User: My target is a DUF2634 domain-containing protein from Eubacteriales, possibly just one domain of it: MQDIKFDFNNSIIIKNNDVIKIEDNEQILQNIKIEMLTNEGDVFYDLEFGYSLYDFLHREINEMLIHEIRHRIITKLSRRPYVDSSSINIQSKQKTDKLIFNVRFYINEYFSEITLLLDRVKVEVI

The starting binder is this nanobody: QVQLVESGGGLVQAGDSLTLSCAASGRTISDYSMGWFRQHPGKEREFVASISWDRGRTYYADSVKGRFTISRDDVKNMVYLQMNSLKPEDTAVYYCAASDLYGILRWEDVYDYWGQGTQVTVSS

Modelled complex:
């Protein structure tokens, strides 16, 4: 007997007493975060993997830089087939010498959110 | 501009619980991500907890995870920090803060509005 239960509020699919899908979405989100911290060309088996955000750290902060970073995020997220590219929403703000980007999107049917901080020396993601 | 006033601090014993409140005025907090920070004597202010302005998402410093709970009541314009299993290491001035950015925000620089702080002292 096969039991299939859906719990869309907790993003859990239970099939044959196995918990699936929620771990897949968390792994996908973690992989996106790793890519944000990776430079293109550093992963030899996938030379296009990475956001190369470290290239921006020494640049003068202005609206053009913010636009370039937003574009890079949208382009890289949109390459992933399970990301709903029409759902991508990015809020950006400059606070002194820091840039903060709040990135919202859906992985399949699940809401996802990442906050990026860039300053002169580091890139952080949560 | 939003104004924040913390309350509920005091002297408690290790193992006790305490609830801090942050009353907001001037603007509704429904448009703000909220956070709690604390400052130990002689140290820099450190992150404690954050709650996003929507969807109720929360994030905690490792040192308080499992013991502290941040919550918000947008109708009452209040933010709370429930502190359980208090330790002497939790002794600090606790600050409520607000940011107009979405999401989970652990960096103090992104918060624009701050309360005056409330003292929490946990004795052995």
């Amino acid at each position: 007997m096969q039991d299939i239960k859906f719990d869309f509020n907790n993003s859990i699919i239970i099939k044959n007493n196995d918990v699936i899908k929620i771990e897949d979405n968390e792994q996908i989100l973690q992989n996106i975060k790793i890519e944000m911290l990776t430079n293109e060309g550093d992963v030899f088996y996938d030379l296009e993997f990475g956001y190369s955000l470290y290239d921006f750290l020494h640049r003068e902060i202005n609206e053009m830089l913010i636009h370039e970073i937003r574009h890079r995020i949208i382009t890289k997220l949109s390459r992933r087939p399970y990301v709903d590219s029409s759902s991508i929403n990015i809020q950006s703000k400059q606070k002194t010498d820091k840039l903060i980007f709040n990135v919202r999107f859906y992985i399949n049917e699940y809401f996802s959110e990442i906050t990026l901080l860039l300053d002169r020396v580091k890139v952080e993601v949560i | 501009q939003v104004q924040l006033v913390e309350s509920g601090g005091g002297l408690v014993q290790a193992g006790d619980s305490l609830t801090l409140s942050c009353a907001a005025s001037g603007r509704t907090i429904s448009d703000y991500s909220m956070g709690w920070f604390r400052q130990h004597p002689g140290k820099e202010r450190e992150f404690v907890a954050s709650i996003s302005w929507d969807r109720g998402r929360t994030y905690y410093a490792d040192s308080v995870k499992g013991r502290f709970t941040i919550s918000r009541d947008d109708v009452k314009n209040m933010v709370y920090l429930q502190m359980n299993s208090l330790k002497p290491e939790d002794t600090a001035v606790y600050y409520c803060a607000a940011s107009d950015l979405y999401g989970i925000l652990r960096w103090e620089d992104v918060y624009d509005y701050w309360g005056q702080g409330t003292q929490v002292t946990v004795s052995s």

How does it sit?

Reply: All structures and outcomes here are computed predictions, not assay measurements. Numbering runs sequentially along each chain, with no antibody scheme.

The nanobody lies against the target's strands. Its CDR3 covers target Q91, I100, L117 and I126 and forms salt bridges with target K93, K95, K98 and E124. CDR2 meets target R104, F111 and E113. This design is our first baseline.

User: Binder I104 packs against target I126, and D109 pairs with target K98. Is the I104S, D109E mutant a worse binder?

Reply: Yes, it is predicted to bind worse. S104 only grazes the target, while E109 gains a backbone hydrogen bond to target K95 but loses the salt bridge. A small polar serine probably covers target I126 poorly, though either mutation could be responsible.

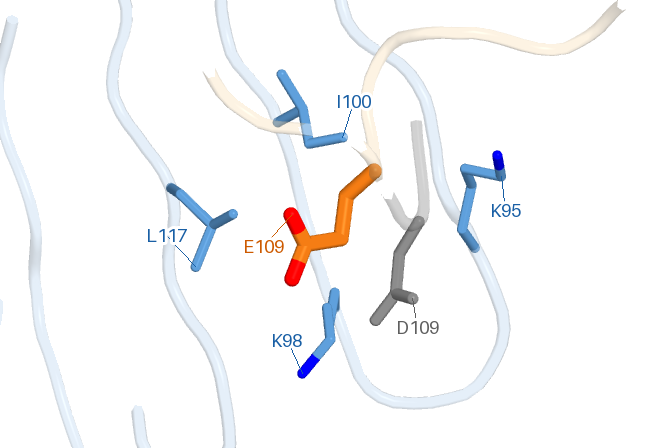
D109E near target K95 and K98, with the old side chain gray, the new one orange and target residues blue. Throughout, dashed lines are the polar contacts of just the one model drawn; the text goes by what most predictions agree on, which may be fewer bonds.

User: In CDR2, W53 brushes target R104, and D54 forms a salt bridge with it, close to target E113. Would W53Y with D54T be a gain or a loss?

Reply: A predicted loss. Y53 finds no lasting contact, and T54 rests against target R104 and F111. Giving up the salt bridge may cost more than escaping the like charge of E113 saves.

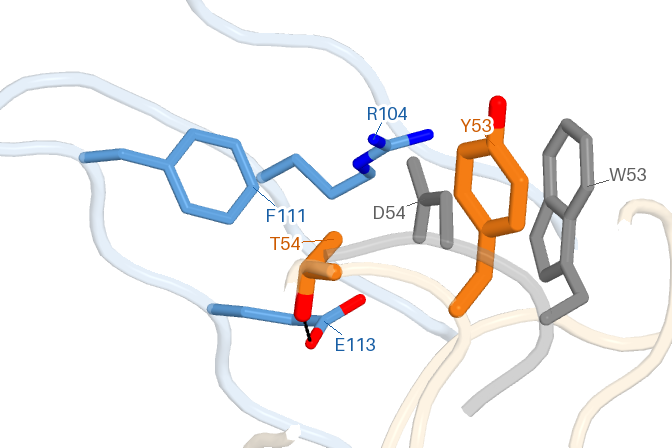
W53Y and D54T near target R104, F111 and E113.

User: Binder L101 lies on target Q91, K93 and I100, and Y102 on target Q91, N102 and R104. Which way do L101M and Y102Q push binding?

Reply: Upward, in the predictions, so this mutant becomes the baseline. M101 additionally reaches target S92, F101 and N102. Q102 keeps the backbone hydrogen bond to target Q91 and adds hydrogen bonds to target N102 and R104. Flexible methionine plausibly fits the strands more closely while glutamine suits their polar side chains, but the credit is shared.

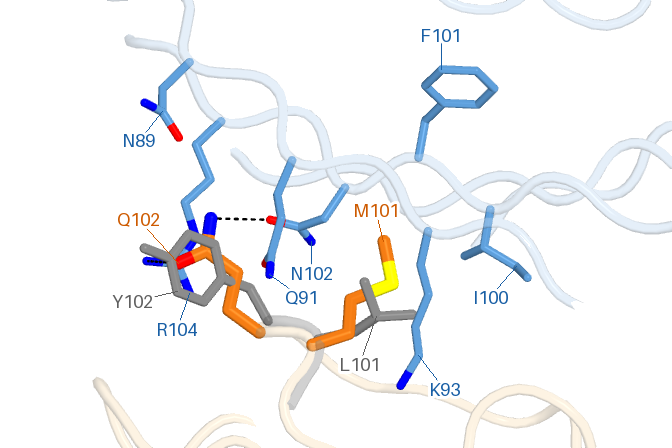
L101M and Y102Q near target Q91, K93, I100, N102 and R104.

User: Binder S99 hydrogen-bonds to target K93, and D109 pairs with target K98. Is S99D with D109R stronger or weaker?

Reply: Neither; predicted binding is comparable, and the baseline stays. D99 pairs with target K95. R109 forms salt bridges with target D119 and E124 but approaches the positive target K122, and binder W107 loses some packing. The gains and losses may cancel.

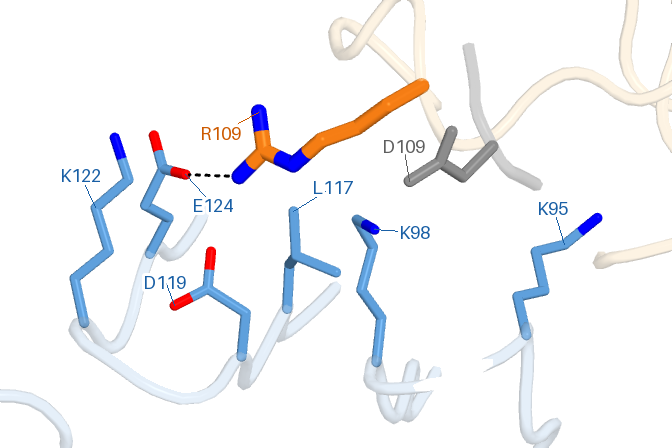
D109R near target K98, D119, K122 and E124.

User: Binder L105 skims target T115 and I126. What is expected from L105I plus D109R, again replacing the partner of target K98?

Reply: Likely impaired binding relative to the baseline. I105 has no stable contact, and R109 only hydrogen-bonds to target T96. The salt bridge goes without a replacement and binder W107 packs less widely, which may account for the drop.

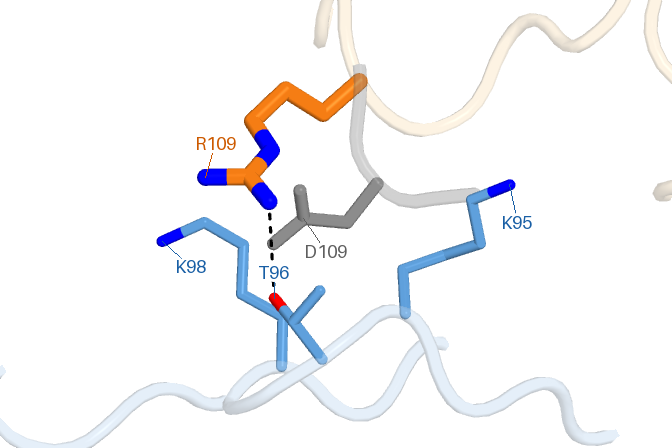
D109R near target K95, T96 and K98.

User: Binder S99 and D100 both engage target K93, and D109 engages target K98. Is S99D, D100R, D109R a downgrade?

Reply: Yes, a predicted downgrade. D99 takes over target K93, R100 hardly reaches target Q91, and R109 pairs with target E124. Since S99D with D109R was neutral, D100R is the costly addition in this setting, perhaps because it brings more positive charge toward a row of target lysines.

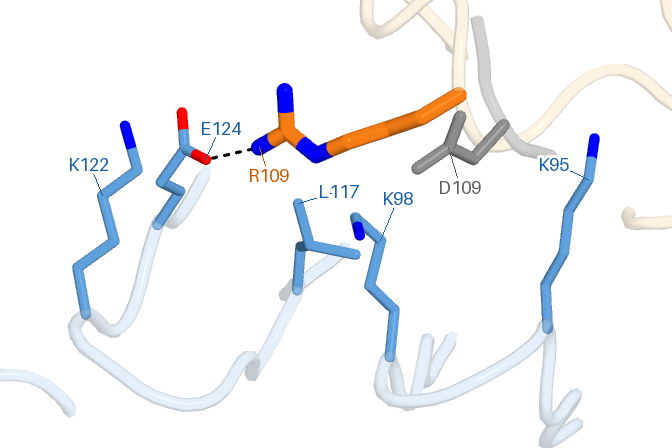
D109R near target K98, K122 and E124.

User: In the baseline, W53 has no steady contact, and L105 skims target T115 and I126. Is W53S with L105I a worse binder?

Reply: No, it is predicted to bind better and becomes the baseline. S53 just brushes target R104, and I105 holds no contact. The contacts don't explain the gain; an effect on loop shape is possible.

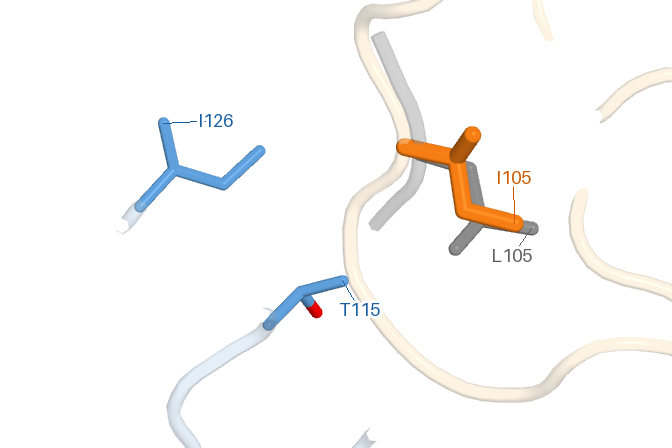
L105I near target T115 and I126.

User: Binder R57 pairs with target E113, and D109 with target K98. Are R57K and D109E a gain or a loss?

Reply: Neither, by prediction, so the baseline holds. K57 loses touch with the target, while E109 keeps the salt bridge. The pairing at 57 seems dispensable here, and glutamate appears tolerated at 109, which casts suspicion on I104S in the earlier mutant.

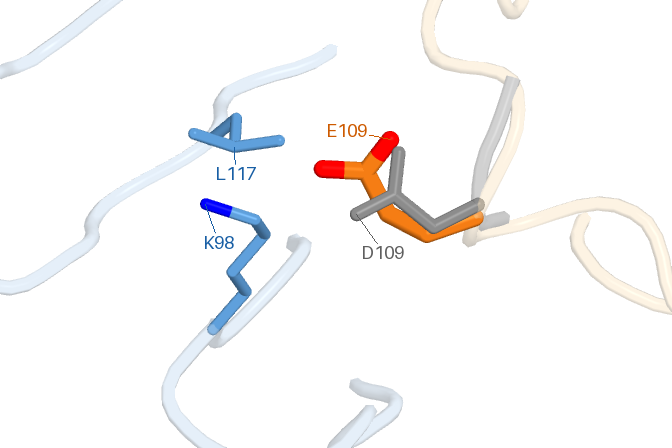
D109E near target K98 and L117.

User: Binder I104 now has a backbone hydrogen bond to target T115 as well as packing on target I126, and D109 still pairs with target K98. Where do I104A and D109R move binding?

Reply: Sharply downward in the model. A104 touches only target T115, and R109 makes just a backbone hydrogen bond to target K95. CDR2 also loses contacts, including binder Y59 against target I126. Alanine is probably too short to cover that hydrophobic patch, although D109R may contribute.

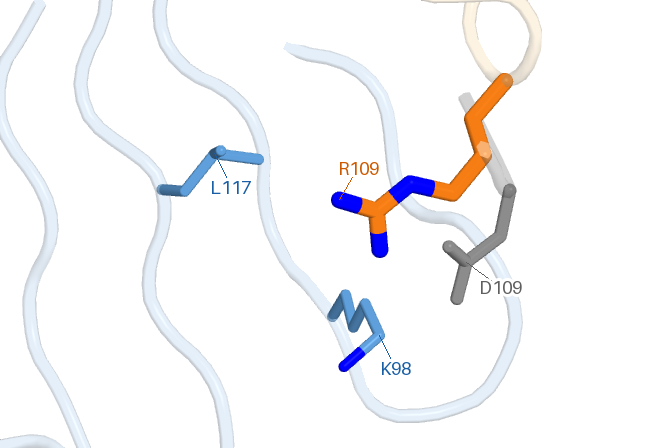
D109R near target K98 and L117.

User: Binder I105 has no firm contact, while W107 spans target T115, L116, L117, E124 and I126. Is I105L with W107I stronger or weaker?

Reply: Much weaker, as computed. L105 merely grazes target N102. I107 retains some packing but loses target L116 and the hydrogen bond to target E124. Isoleucine lacks both the broad ring and the NH donor of tryptophan, making it the likelier cause.

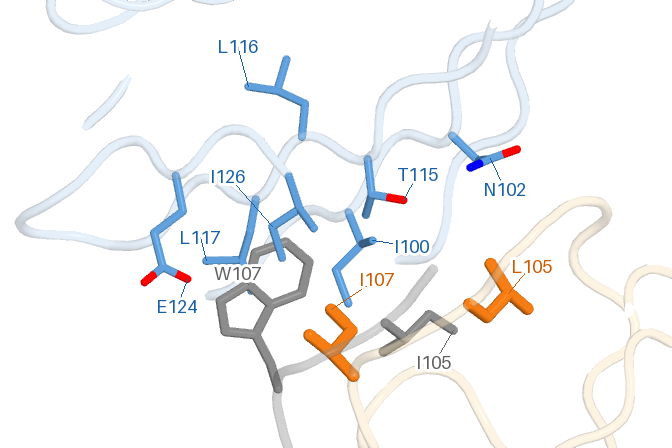
I105L and W107I near target N102, L116, L117, E124 and I126.

User: Binder D100 pairs with target K93 and bonds through the backbone to target Q91; D109 pairs with target K98. What is the forecast for D100R with D109R?

Reply: Likely severely impaired. The mutant cannot be placed reliably on the target, so its contacts are unknown. Turning both acids into arginines beside target lysines plausibly causes repulsion, and this time there is no D99 to offset it.

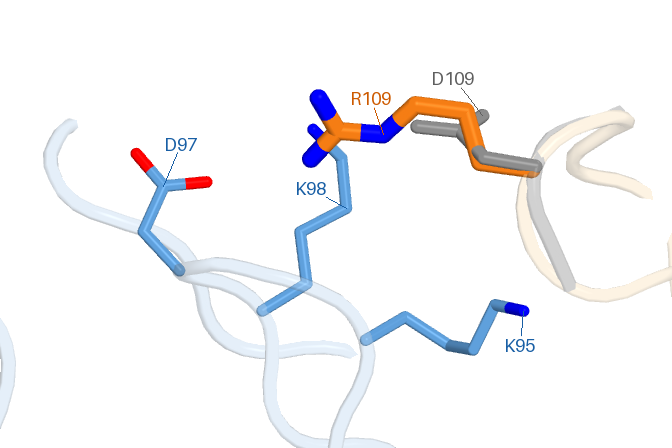
D109R near target K95, D97 and K98, with the mutant laid onto the baseline's pose.

User: Binder Y59 touches target I126, Q102 hydrogen-bonds to target Q91 and R104, and W107 covers the patch around target L117. Should Y59M, Q102L, W107I count as a downgrade?

Reply: Yes, a large predicted one. M59 loses contact, L102 gives up the hydrogen bond to target R104, and I107 touches only target I126. Losing tryptophan is again a plausible cause, though the other mutations may add to it.

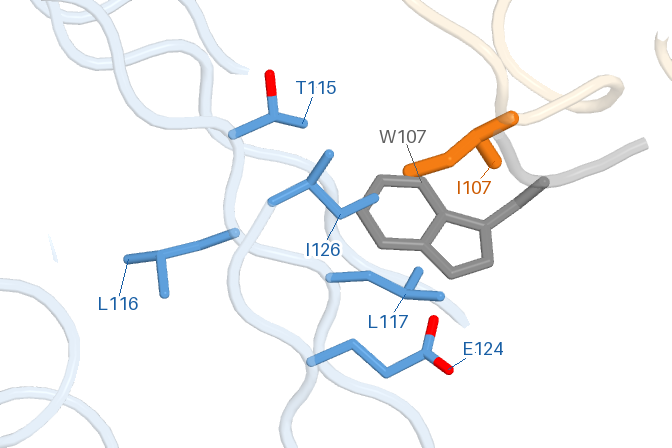
W107I near target T115, L117, E124 and I126.

User: Binder M101 contacts the target at Q91 to K93 and I100 to N102, and W107 packs around target L117 and bonds to target E124. Is M101L with W107F worse?

Reply: Yes, it is predicted to bind far worse. L101 reaches only target Q91 and K93, and F107 only target L117 and I126, without the hydrogen bond. Both footprints shrink, suggesting that hydrophobicity needs the right reach and shape here.

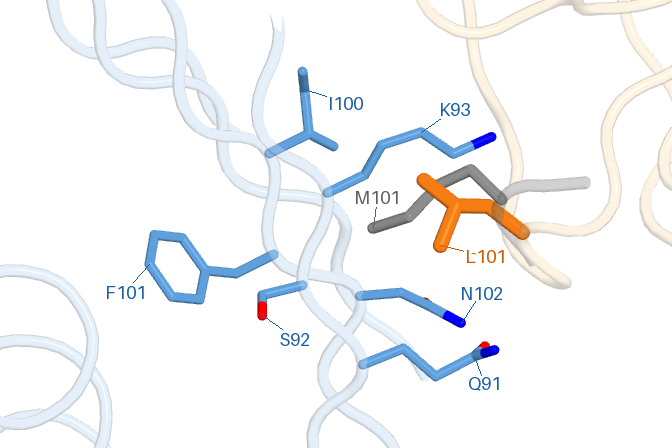
M101L near target Q91, K93, I100 and F101.

User: Binder R55 rests on target F111, and Q102 bonds to target Q91 and R104. Would R55N with Q102Y gain or lose?

Reply: It is expected to lose. N55 leaves target F111 uncovered. Y102 adds a backbone hydrogen bond to target N102 but drops the bond to target R104. Either a short polar residue at 55 or the loss of glutamine's amide could be the reason.

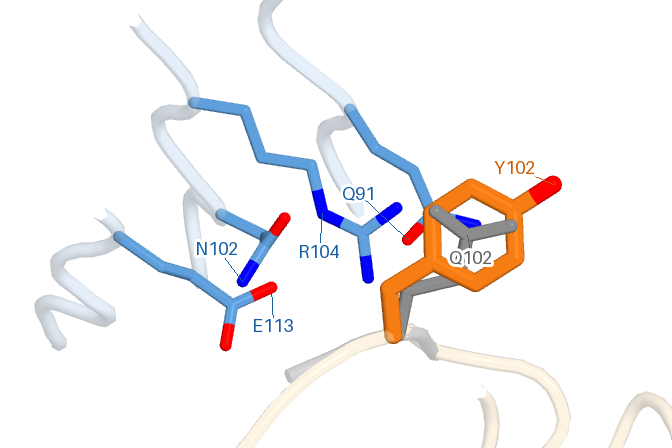
Q102Y near target Q91, N102 and R104.

User: Binder Y59 packs against target I126, and D109 pairs with target K98. In which direction do Y59L and D109P push binding?

Reply: Nowhere; predicted binding stays put, as does the baseline. L59 only brushes target I126, and P109 lies against target K98 without a salt bridge. Neither the tyrosine nor the acid seems essential.

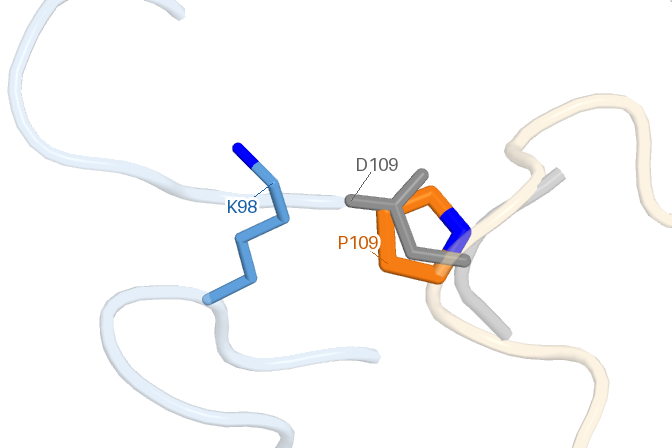
D109P near target K98.

User: Binder Y59 and I104 both touch target I126, and I104 also bonds to target T115. Would you call Y59R with I104F stronger or weaker?

Reply: Far weaker, in the predictions. R59 makes no lasting contact, and F104 only skims target E113, T115 and I126. A charge probably suits this patch poorly, and a rigid ring may not fit where isoleucine does.

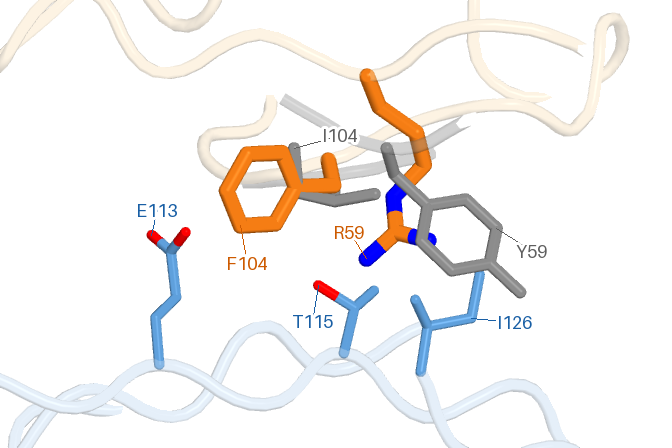
Y59R and I104F near target E113, T115 and I126.

User: Binder R55 lies on target F111, S99 and D100 engage target K93, and D100 also bonds to target Q91. What is the expected outcome of R55I, S99D, D100R?

Reply: Likely improved, so this mutant becomes the baseline. I55 packs against target F111, D99 takes over the salt bridge to target K93, and R100 keeps the backbone bond to target Q91. Binder S53 gains a backbone hydrogen bond to target R104.

Isoleucine plausibly suits the aromatic F111 while removing a positive charge near R104. Unlike the earlier D100R mutants, this one retains D109, which may make the arginine tolerable. No single mutation can be credited.

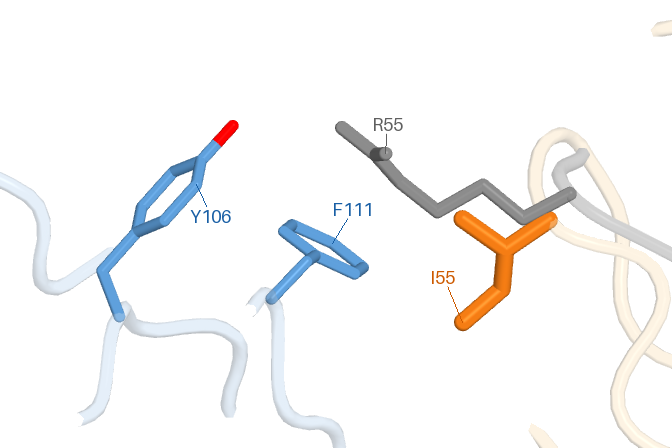
R55I near target Y106 and F111.

User: Which design comes out best overall?

Reply: That latest mutant, which is predicted to bind far better than the start and has a confidently modelled interface. It carries W53S, R55I, S99D, D100R, L101M, Y102Q and L105I: QVQLVESGGGLVQAGDSLTLSCAASGRTISDYSMGWFRQHPGKEREFVASISSDIGRTYYADSVKGRFTISRDDVKNMVYLQMNSLKPEDTAVYYCAADRMQGIIRWEDVYDYWGQGTQVTVSS

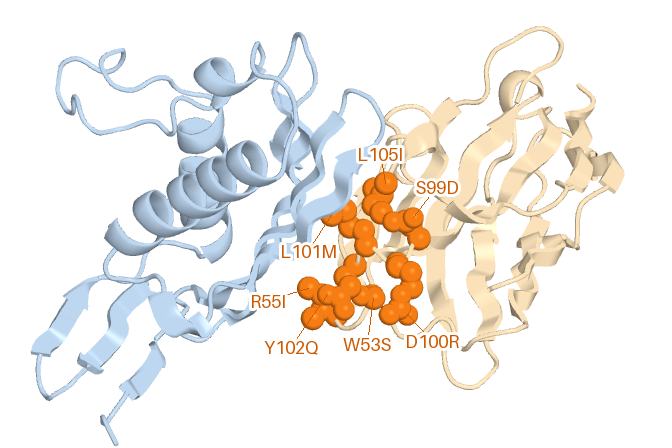
The final complex, with the target pale blue, the binder pale orange and side chains that differ from the start as orange spheres.

User: What does this target want from a binder?

Reply: The predictions favor a CDR3 that fits the strands closely. That means tryptophan at binder 107, covering target L117 and I126 and bonding to E124, and isoleucine at 104 against target I126. They also favor flexible methionine at 101, across target K93 and I100, and glutamine at 102, bonding to target R104.

Around that core, the best design uses acids at binder 99, 109 and 112 for the target's lysines, R106 for target E124, D54 for target R104 and a hydrophobic residue at 55 for target F111. Binder 57, 59 and 109 tolerate some changes.

The predictions argue against replacing binder W107 or I104, and against placing arginines at both 100 and 109. Because the mutations came in groups, these preferences for individual positions remain inferences.